# Shaping a nanobody against a DUF4326 domain-containing protein

An arginine in a loop of the target, a DUF4326 domain-containing protein from an Anaerolineales bacterium, meets both the framework and CDR3 of the starting nanobody. The rest of the site is largely helical, mixing hydrophobic side chains with charged ones.

Target sequence: MMMEVMMIEITSVRGMRANTAKVGDARLVYVGRACAGWTGSVLGNPFRAVANKPGATLPKYRRWLWQEMNKRGEVWLKVLEIVKLVEGGEKVVLGCWCNESSCCHASVVRSAVLWVLGE

Starting nanobody: QVQLQESGGGLVQAGGSLRLSCAASGSINSIFYAGWYRQAPGKQRELVAHSVGERRIQYADSVKGRFTISRDNAKNTVYLQMNSLKPEDTAVYYCNANFDESTTSLSNYWGQGTQVTVSS

Backbone model:
Amino acid sequence: MMMEVMMIEITSVRGMRANTAKVGDARLVYVGRACAGWTGSVLGNPFRAVANKPGATLPKYRRWLWQEMNKRGEVWLKVLEIVKLVEGGEKVVLGCWCNESSCCHASVVRSAVLWVLGE
Amino acid sequence: QVQLQESGGGLVQAGGSLRLSCAASGSINSIFYAGWYRQAPGKQRELVAHSVGERRIQYADSVKGRFTISRDNAKNTVYLQMNSLKPEDTAVYYCNANFDESTTSLSNYWGQGTQVTVSS
């Protein structure tokens, strides 16, 4: 079976205690910038949001993420840490601030993790 | 520190075979990720094949069916068997590996590269 469903969900961290480590039985991995007591991630979106245009930075973020991953530096290592959790069978939830997961850079992170896993 | 050393490159005629090795030395935990990359002059480095854990293997479309990545964990060595070589496979081949350091962290290492030249 080449199509294995990996449980990588995305949620908003709004209202959570800063640096919450789990949501239910899932490991929460924060992927946003340093904000509201949360320790920032190297996966945080470096591009400023565009007012009233949710998701407008995603194409630029996608290009940036793949370029950084190809460098095999800190960004690559952070993606691989998520890959390791998923490959090891853990449920993972990516945490960010967006109300819609499809408009969040976390969706690009999820795609990168799935790509490394061959999904 | 860990050091990766590639070997097995060289000159080969089109249709021939080569086997690249990437041996890790130093204080090493287990290999989590291993990848072979190549870079031809004037081109960007590209993924050829990678292995995640022991079972998840991917190949670039241009090498599927011709190349096989494998490991020998007892020797901390990663291999790339290259069959049916074509002139467009000519490149410097690099090994990239990430080793477990803990349950949630990894280390990252590159080899120095080995030249593969495929004559027509």
């Amino acid at each position: 079976m080449m199509m294995e469903v990996m449980m990588i969900e995305i949620t908003s961290v709004r209202g959570m205690r800063a640096n919450t480590a789990k949501v239910g039985d899932a490991r929460l991995v924060y992927v946003g910038r340093a904000c509201a007591g949360w320790t920032g991630s190297v996966l945080g979106n470096p591009f400023r949001a565009v007012a009233n245009k949710p998701g407008a930075t995603l194409p630029k973020y996608r290009r940036w993420l793949w370029q950084e991953m190809n460098k095999r530096g800190e960004v690559w290592l952070k993606v691989l840490e998520i890959v390791k959790l998923v490959e090891g069978g853990e449920k993972v939830v990516l945490g960010c601030w967006c109300n819609e997961s499809s408009c969040c850079h976390a969706s690009v992170v999820r795609s990168a993790v799935l790509w490394v896993l061959g999904e | 520190q860990v050091q990766l050393q590639e070997s097995g490159g060289g000159l080969v005629q089109a249709g021939g075979s080569l086997r690249l090795s990437c041996a890790a030395s130093g204080s090493i935990n287990s290999i989590f990720y291993a990848g072979w990359y190549r870079q031809a002059p004037g081109k960007q480095r590209e993924l050829v094949a990678h292995s995640v854990g022991e079972r998840r293997i991917q190949y670039a479309d241009s090498v599927k069916g011709r190349f096989t990545i494998s490991r020998d964990n007892a020797k901390n060595t990663v291999y790339l068997q290259m069959n049916s070589l074509k002139p467009e496979d000519t490149a410097v081949y690099y090994c990239n590996a990430n080793f477990d350091e803990s349950t949630t962290s990894l280390s990252n290492y590159w080899g120095q590269g080995t030249q593969v030249t495929v004559s027509s």

Numbering is sequential along each chain and follows no antibody scheme. All structures and effects on binding here are computed estimates, not measurements.

That arginine, R72, contacts binder residues Y37, N96, N108 and W110. The binder's CDR1 rests against target W76, L80, V83, K84 and E87, while CDR2 lies along target W115 to E119. Each variant is compared with the working design, the best one so far, and all changes are in the binder.

## G53R/Q58Y

Predicted binding with G53R/Q58Y improves. In CDR2, G53 only grazes target E87, whereas R53 packs against it and forms a salt bridge. Binder R55 also pairs with E87. Y58 lies against target W115, replacing glutamine's hydrogen bond to that backbone and its contact with G118. Either charge pairing or aromatic packing could account for the gain, and both changes enter the working design.

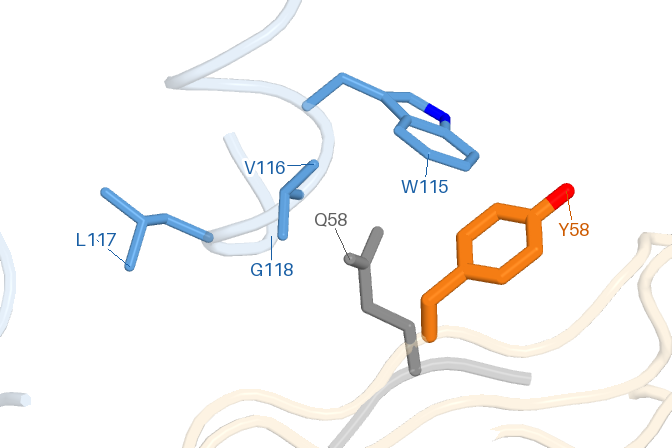
Q58Y beside target W115 to G118, with the old side chain gray, the new one orange and target residues blue. Only one of the repeated predictions is pictured each time, with dashes for its possible hydrogen bonds; the text counts only contacts that most of the models share.

## R55G/D100Y

The R55G/D100Y variant is expected to lose affinity. Glycine at CDR2 position 55 gives up the salt bridge to target E87, and tyrosine at CDR3 position 100 trades the salt bridge to target K84 for packing. Lost charge pairing is a plausible cause, though the two effects cannot be separated. Neither change is kept.

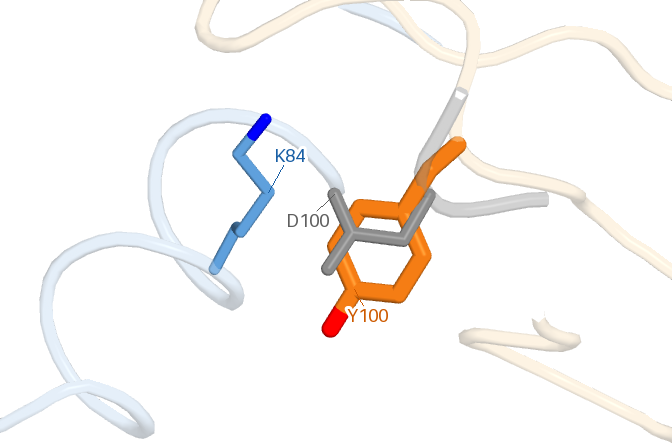
D100Y beside target K84.

## L106F

Swapping in L106F leaves an about equally good binder in the model. This CDR3 leucine touches target L80 and K84, and phenylalanine also reaches E81. However, binder S102 loses its backbone hydrogen bond to K84, so gains and losses may cancel. The working design retains leucine.

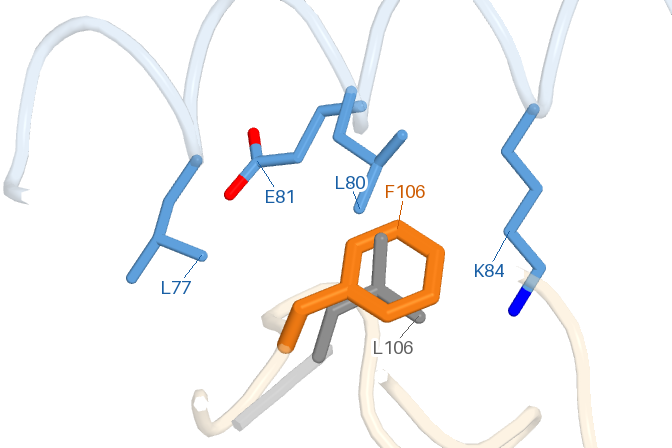
L106F among target L77, L80, E81 and K84.

## Y33G/N98G

The Y33G/N98G variant is predicted to bind far worse. Y33 in CDR1 hydrogen-bonds to target R72 and covers W76 and L80, while N98 in CDR3 also meets L80. With both side chains gone, the nanobody cannot be placed reliably. The glycines probably uncover this hydrophobic patch and may loosen the loops. Both are discarded.

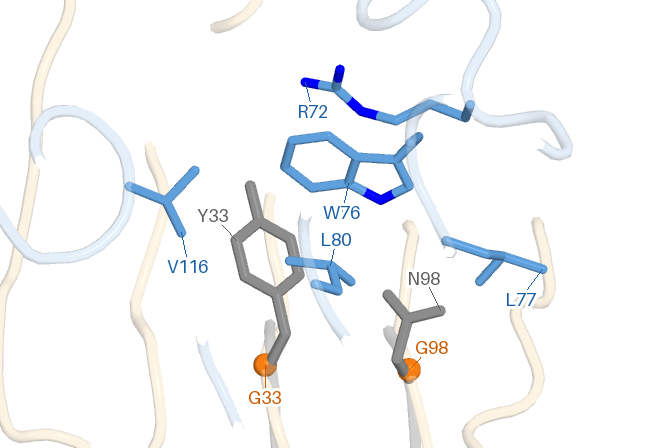
Y33G/N98G near target R72, W76 and L80.

## F32G/T103P

The F32G/T103P variant, built from the working design, is computed to be much the weaker binder. F32 in CDR1 rests on target V83 and K84, and T103 in CDR3 only brushes K84. No dependable complex emerges. Losing the ring may remove important packing, or proline may distort CDR3. The pair is dropped.

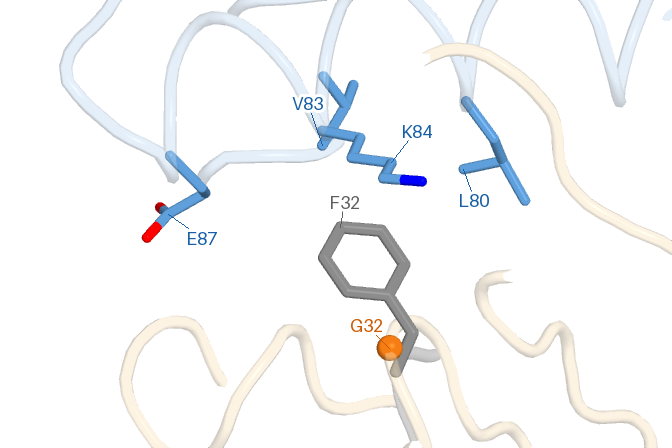
F32G near target L80, V83, K84 and E87.

## Y33G

Modelled binding with Y33G alone worsens. Glycine keeps none of tyrosine's contacts with target R72, W76 and L80, and binder L47 and H50 lose their hold on target W115 and V116, respectively. The penalty is smaller than with Y33G/N98G, suggesting that N98 also contributes, at least once the tyrosine is gone. Y33 stays.

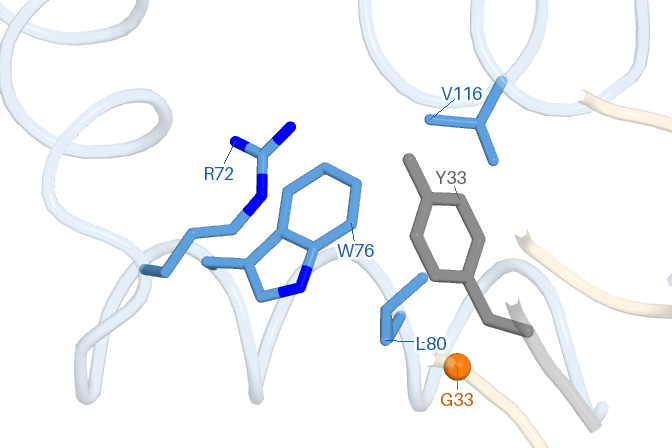
Y33G near target R72, W76, L80 and V116.

## F32W/V52F

The F32W/V52F variant is expected to lose much of its affinity. F32 already lies against target V83 and K84, and V52 in CDR2 sits just within reach of V83, E87 and V116. Larger rings may crowd this shared space, but the variant yields no trustworthy structure to confirm that. Neither is adopted.

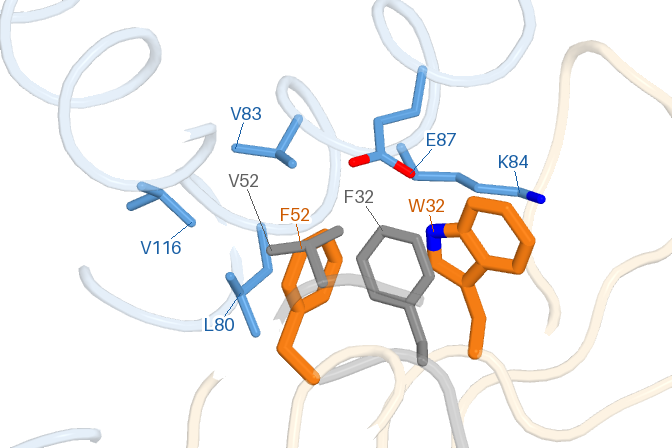
F32W/V52F near target V83, K84, E87 and V116.

## N108Y

Swapping in N108Y gives a far weaker binder in the prediction. This CDR3 asparagine hydrogen-bonds to the backbone of target R72. Tyrosine instead bonds to the L77 backbone and packs against L77 and E81. The nanobody shifts, making new contacts but parting binder F32 from target V83, Y33 from W76 and L47 from W115. The bulky ring apparently disturbs the wider fit, and N108 remains.

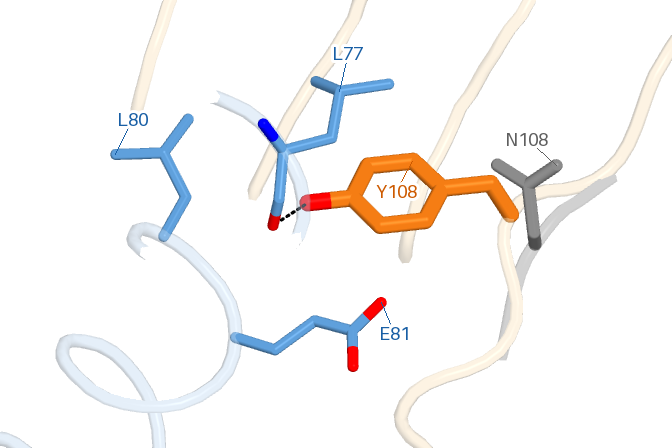
N108Y near target L77, L80 and E81, with the old binder superimposed on the new pose.

## V52Y/L106D

The V52Y/L106D variant binds far worse in the model, with no credible placement on the target. Tyrosine may be too large where valine skims target V83, E87 and V116. Aspartate, meanwhile, replaces a leucine lying against L80 and K84, and could bring charge onto a nonpolar surface. Either could be responsible, and both are set aside.

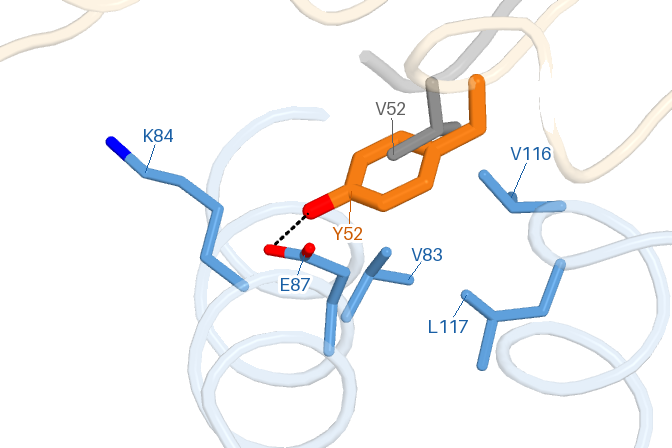
V52Y near target V83, E87 and V116.

## R53A

The R53A variant, made from the working design, is the stronger predicted binder. Alanine gives up the salt bridge to target E87 but still touches that residue, and binder R56 now packs and pairs with it. A small side chain at 53 seems to make room for this neighbor. The result also suggests that arginine's charge was not needed for the earlier G53R/Q58Y gain. A53 joins the working design.

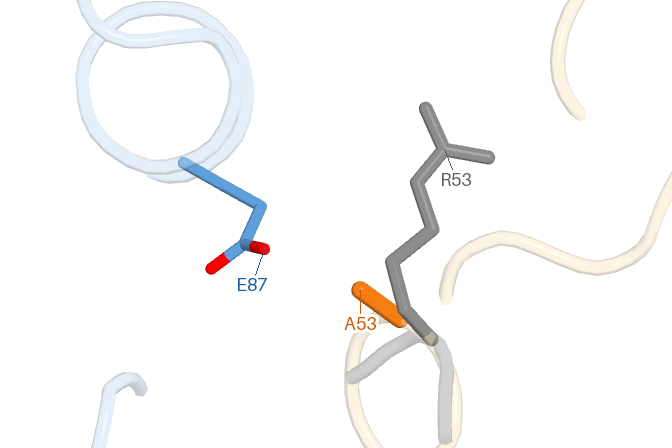
R53A beside target E87.

## D100T/T104G

Computed binding with D100T/T104G holds. T100 loses the salt bridge to target K84 and scarcely touches it. Position 104, formerly in faint contact with target E81, now makes a backbone hydrogen bond to K84. One polar partner in CDR3 may therefore stand in for another. The working design is unchanged.

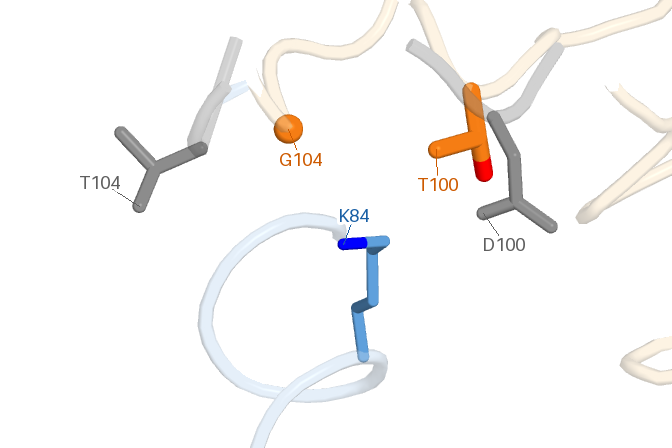
D100T/T104G beside target K84.

## H50I

The H50I variant is predicted to lose affinity sharply. H50 in CDR2 lies against target W115, and with isoleucine no reliable binding arrangement is found. A branched aliphatic side chain is presumably a poor substitute for a flat, polar ring beside this tryptophan. Histidine is retained.

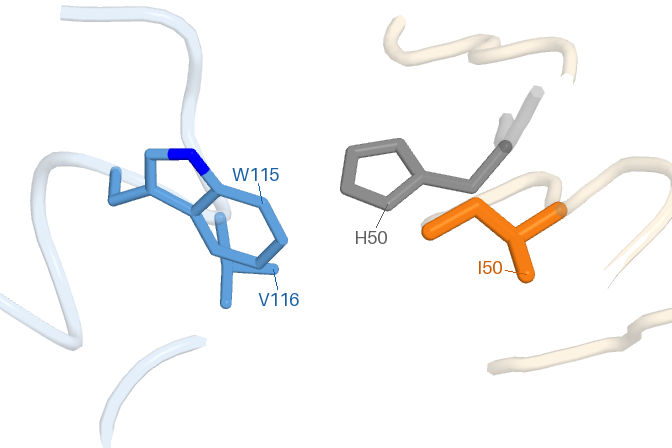
H50I beside target W115 and V116.

## Y33L/R55K

Swapping in Y33L/R55K is expected to leave a much weaker binder. K55 preserves the salt bridge to target E87. L33 still touches target W76 but loses L80 and the hydrogen bond to R72, and binder F32 also loses L80. The contacts point toward position 33, consistent with Y33G, although lysine may share the cost. Neither change is kept.

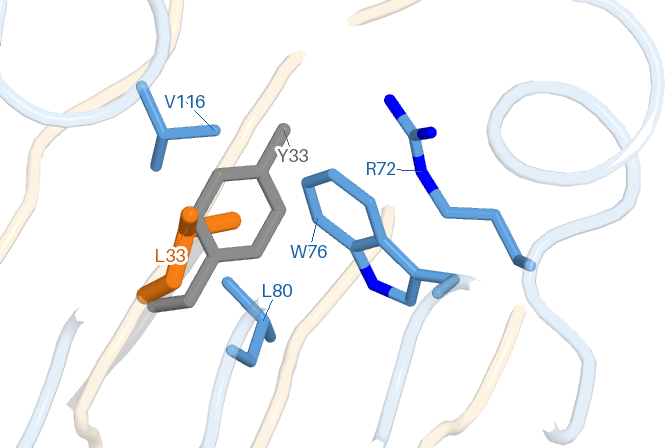
Y33L near target R72, W76, L80 and V116.

## A53L/R56K

The A53L/R56K variant is modelled to bind far worse. L53 touches target E87, as alanine does. K56 keeps arginine's packing with target L117 and its salt bridge to E119, but loses E87 and the hydrogen bond to the L117 backbone. Lysine may span these partners less well, or leucine may obstruct it. Both are rejected.

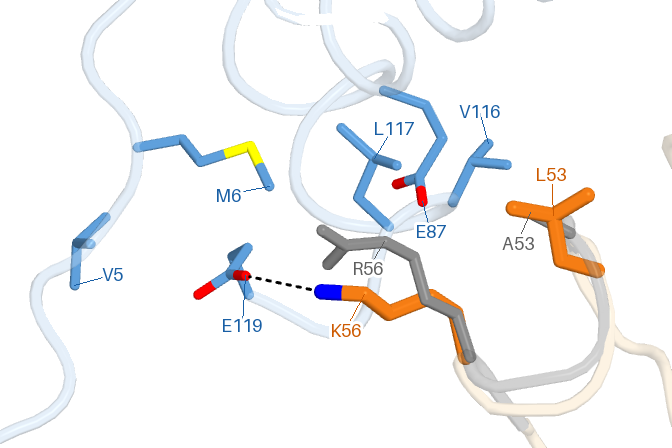
A53L/R56K near target E87, L117 and E119.

## F32V/N98W

The F32V/N98W variant, derived from the working design, is by far the weaker binder in the prediction. F32 spans target L80, V83, K84 and E87, and N98 touches L80. Valine may cover too little and tryptophan may demand too much room, but the complex is too uncertain to show new contacts. The working design stands.

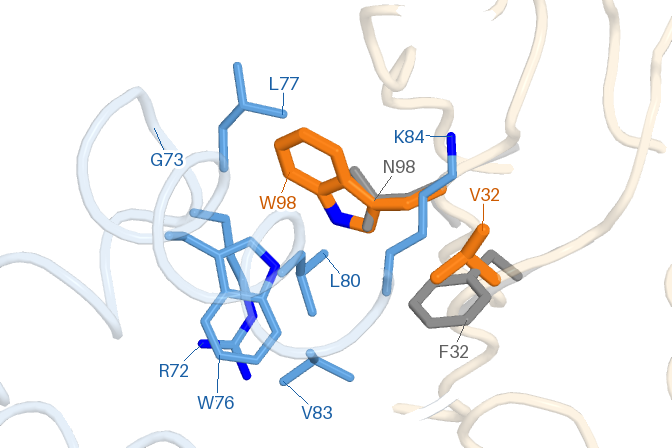
F32V/N98W near target W76, L80, V83 and K84.

## R56Y/Y58K

Predicted binding with R56Y/Y58K improves. Y56 retains packing against target E87 and L117, without arginine's salt bridges or backbone hydrogen bond. K58 keeps contact with target W115 and adds G118. Elsewhere, binder N108 settles against target R72 and W76, while Y33 loses its hydrogen bond to R72. These mixed contacts do not clearly explain the gain, and neither change can be credited alone. Both are carried forward.

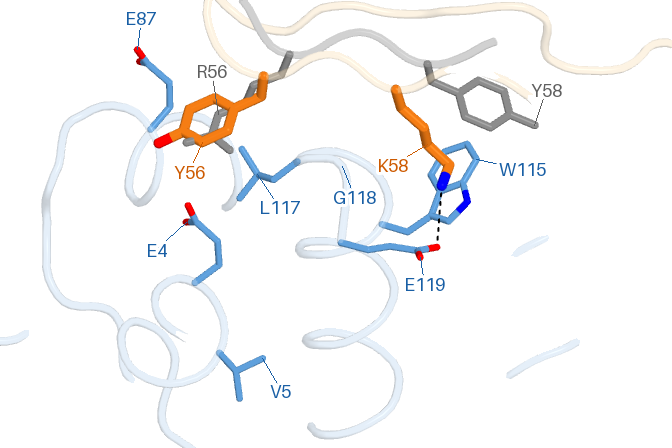
R56Y/Y58K near target E87, W115, L117, G118 and E119.

## G53A/R56Y/Q58K and what the target favors

The best design carries G53A/R56Y/Q58K relative to the starting nanobody. It is predicted to bind far better than the start, with a confidently modelled interface.

Final sequence: QVQLQESGGGLVQAGGSLRLSCAASGSINSIFYAGWYRQAPGKQRELVAHSVAERYIKYADSVKGRFTISRDNAKNTVYLQMNSLKPEDTAVYYCNANFDESTTSLSNYWGQGTQVTVSS

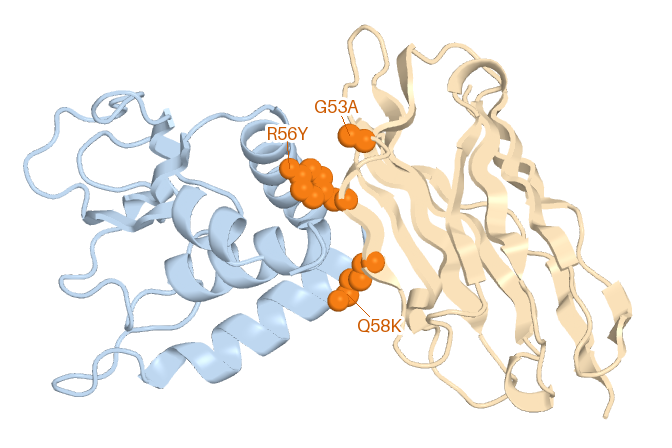
The final complex, with the target pale blue, the binder pale orange and side chains that differ from the start as orange spheres.

The predictions favor tyrosine at binder position 33 over target W76, histidine at 50 against W115 and V116, and a compact asparagine at 108 beside R72. They also support F32 against target V83 and K84, a modest valine at 52, and N98 beside W76 and L80, although that evidence comes from paired changes. Binder Y37, N96 and W110 meet target R72, and L47 meets W115, but these positions are untested.

In CDR2, the favored combination is a small residue at 53, a side chain at 56 that spans target E87 and L117, and one at 58 that lies along W115. Individual salt bridges appear replaceable, though target K84 seems to prefer a polar partner in CDR3. The predictions argue against removing the rings at 33 and 50 or adding bulk at 108, and more tentatively against resizing F32 or placing large aromatic residues at 52 and 98.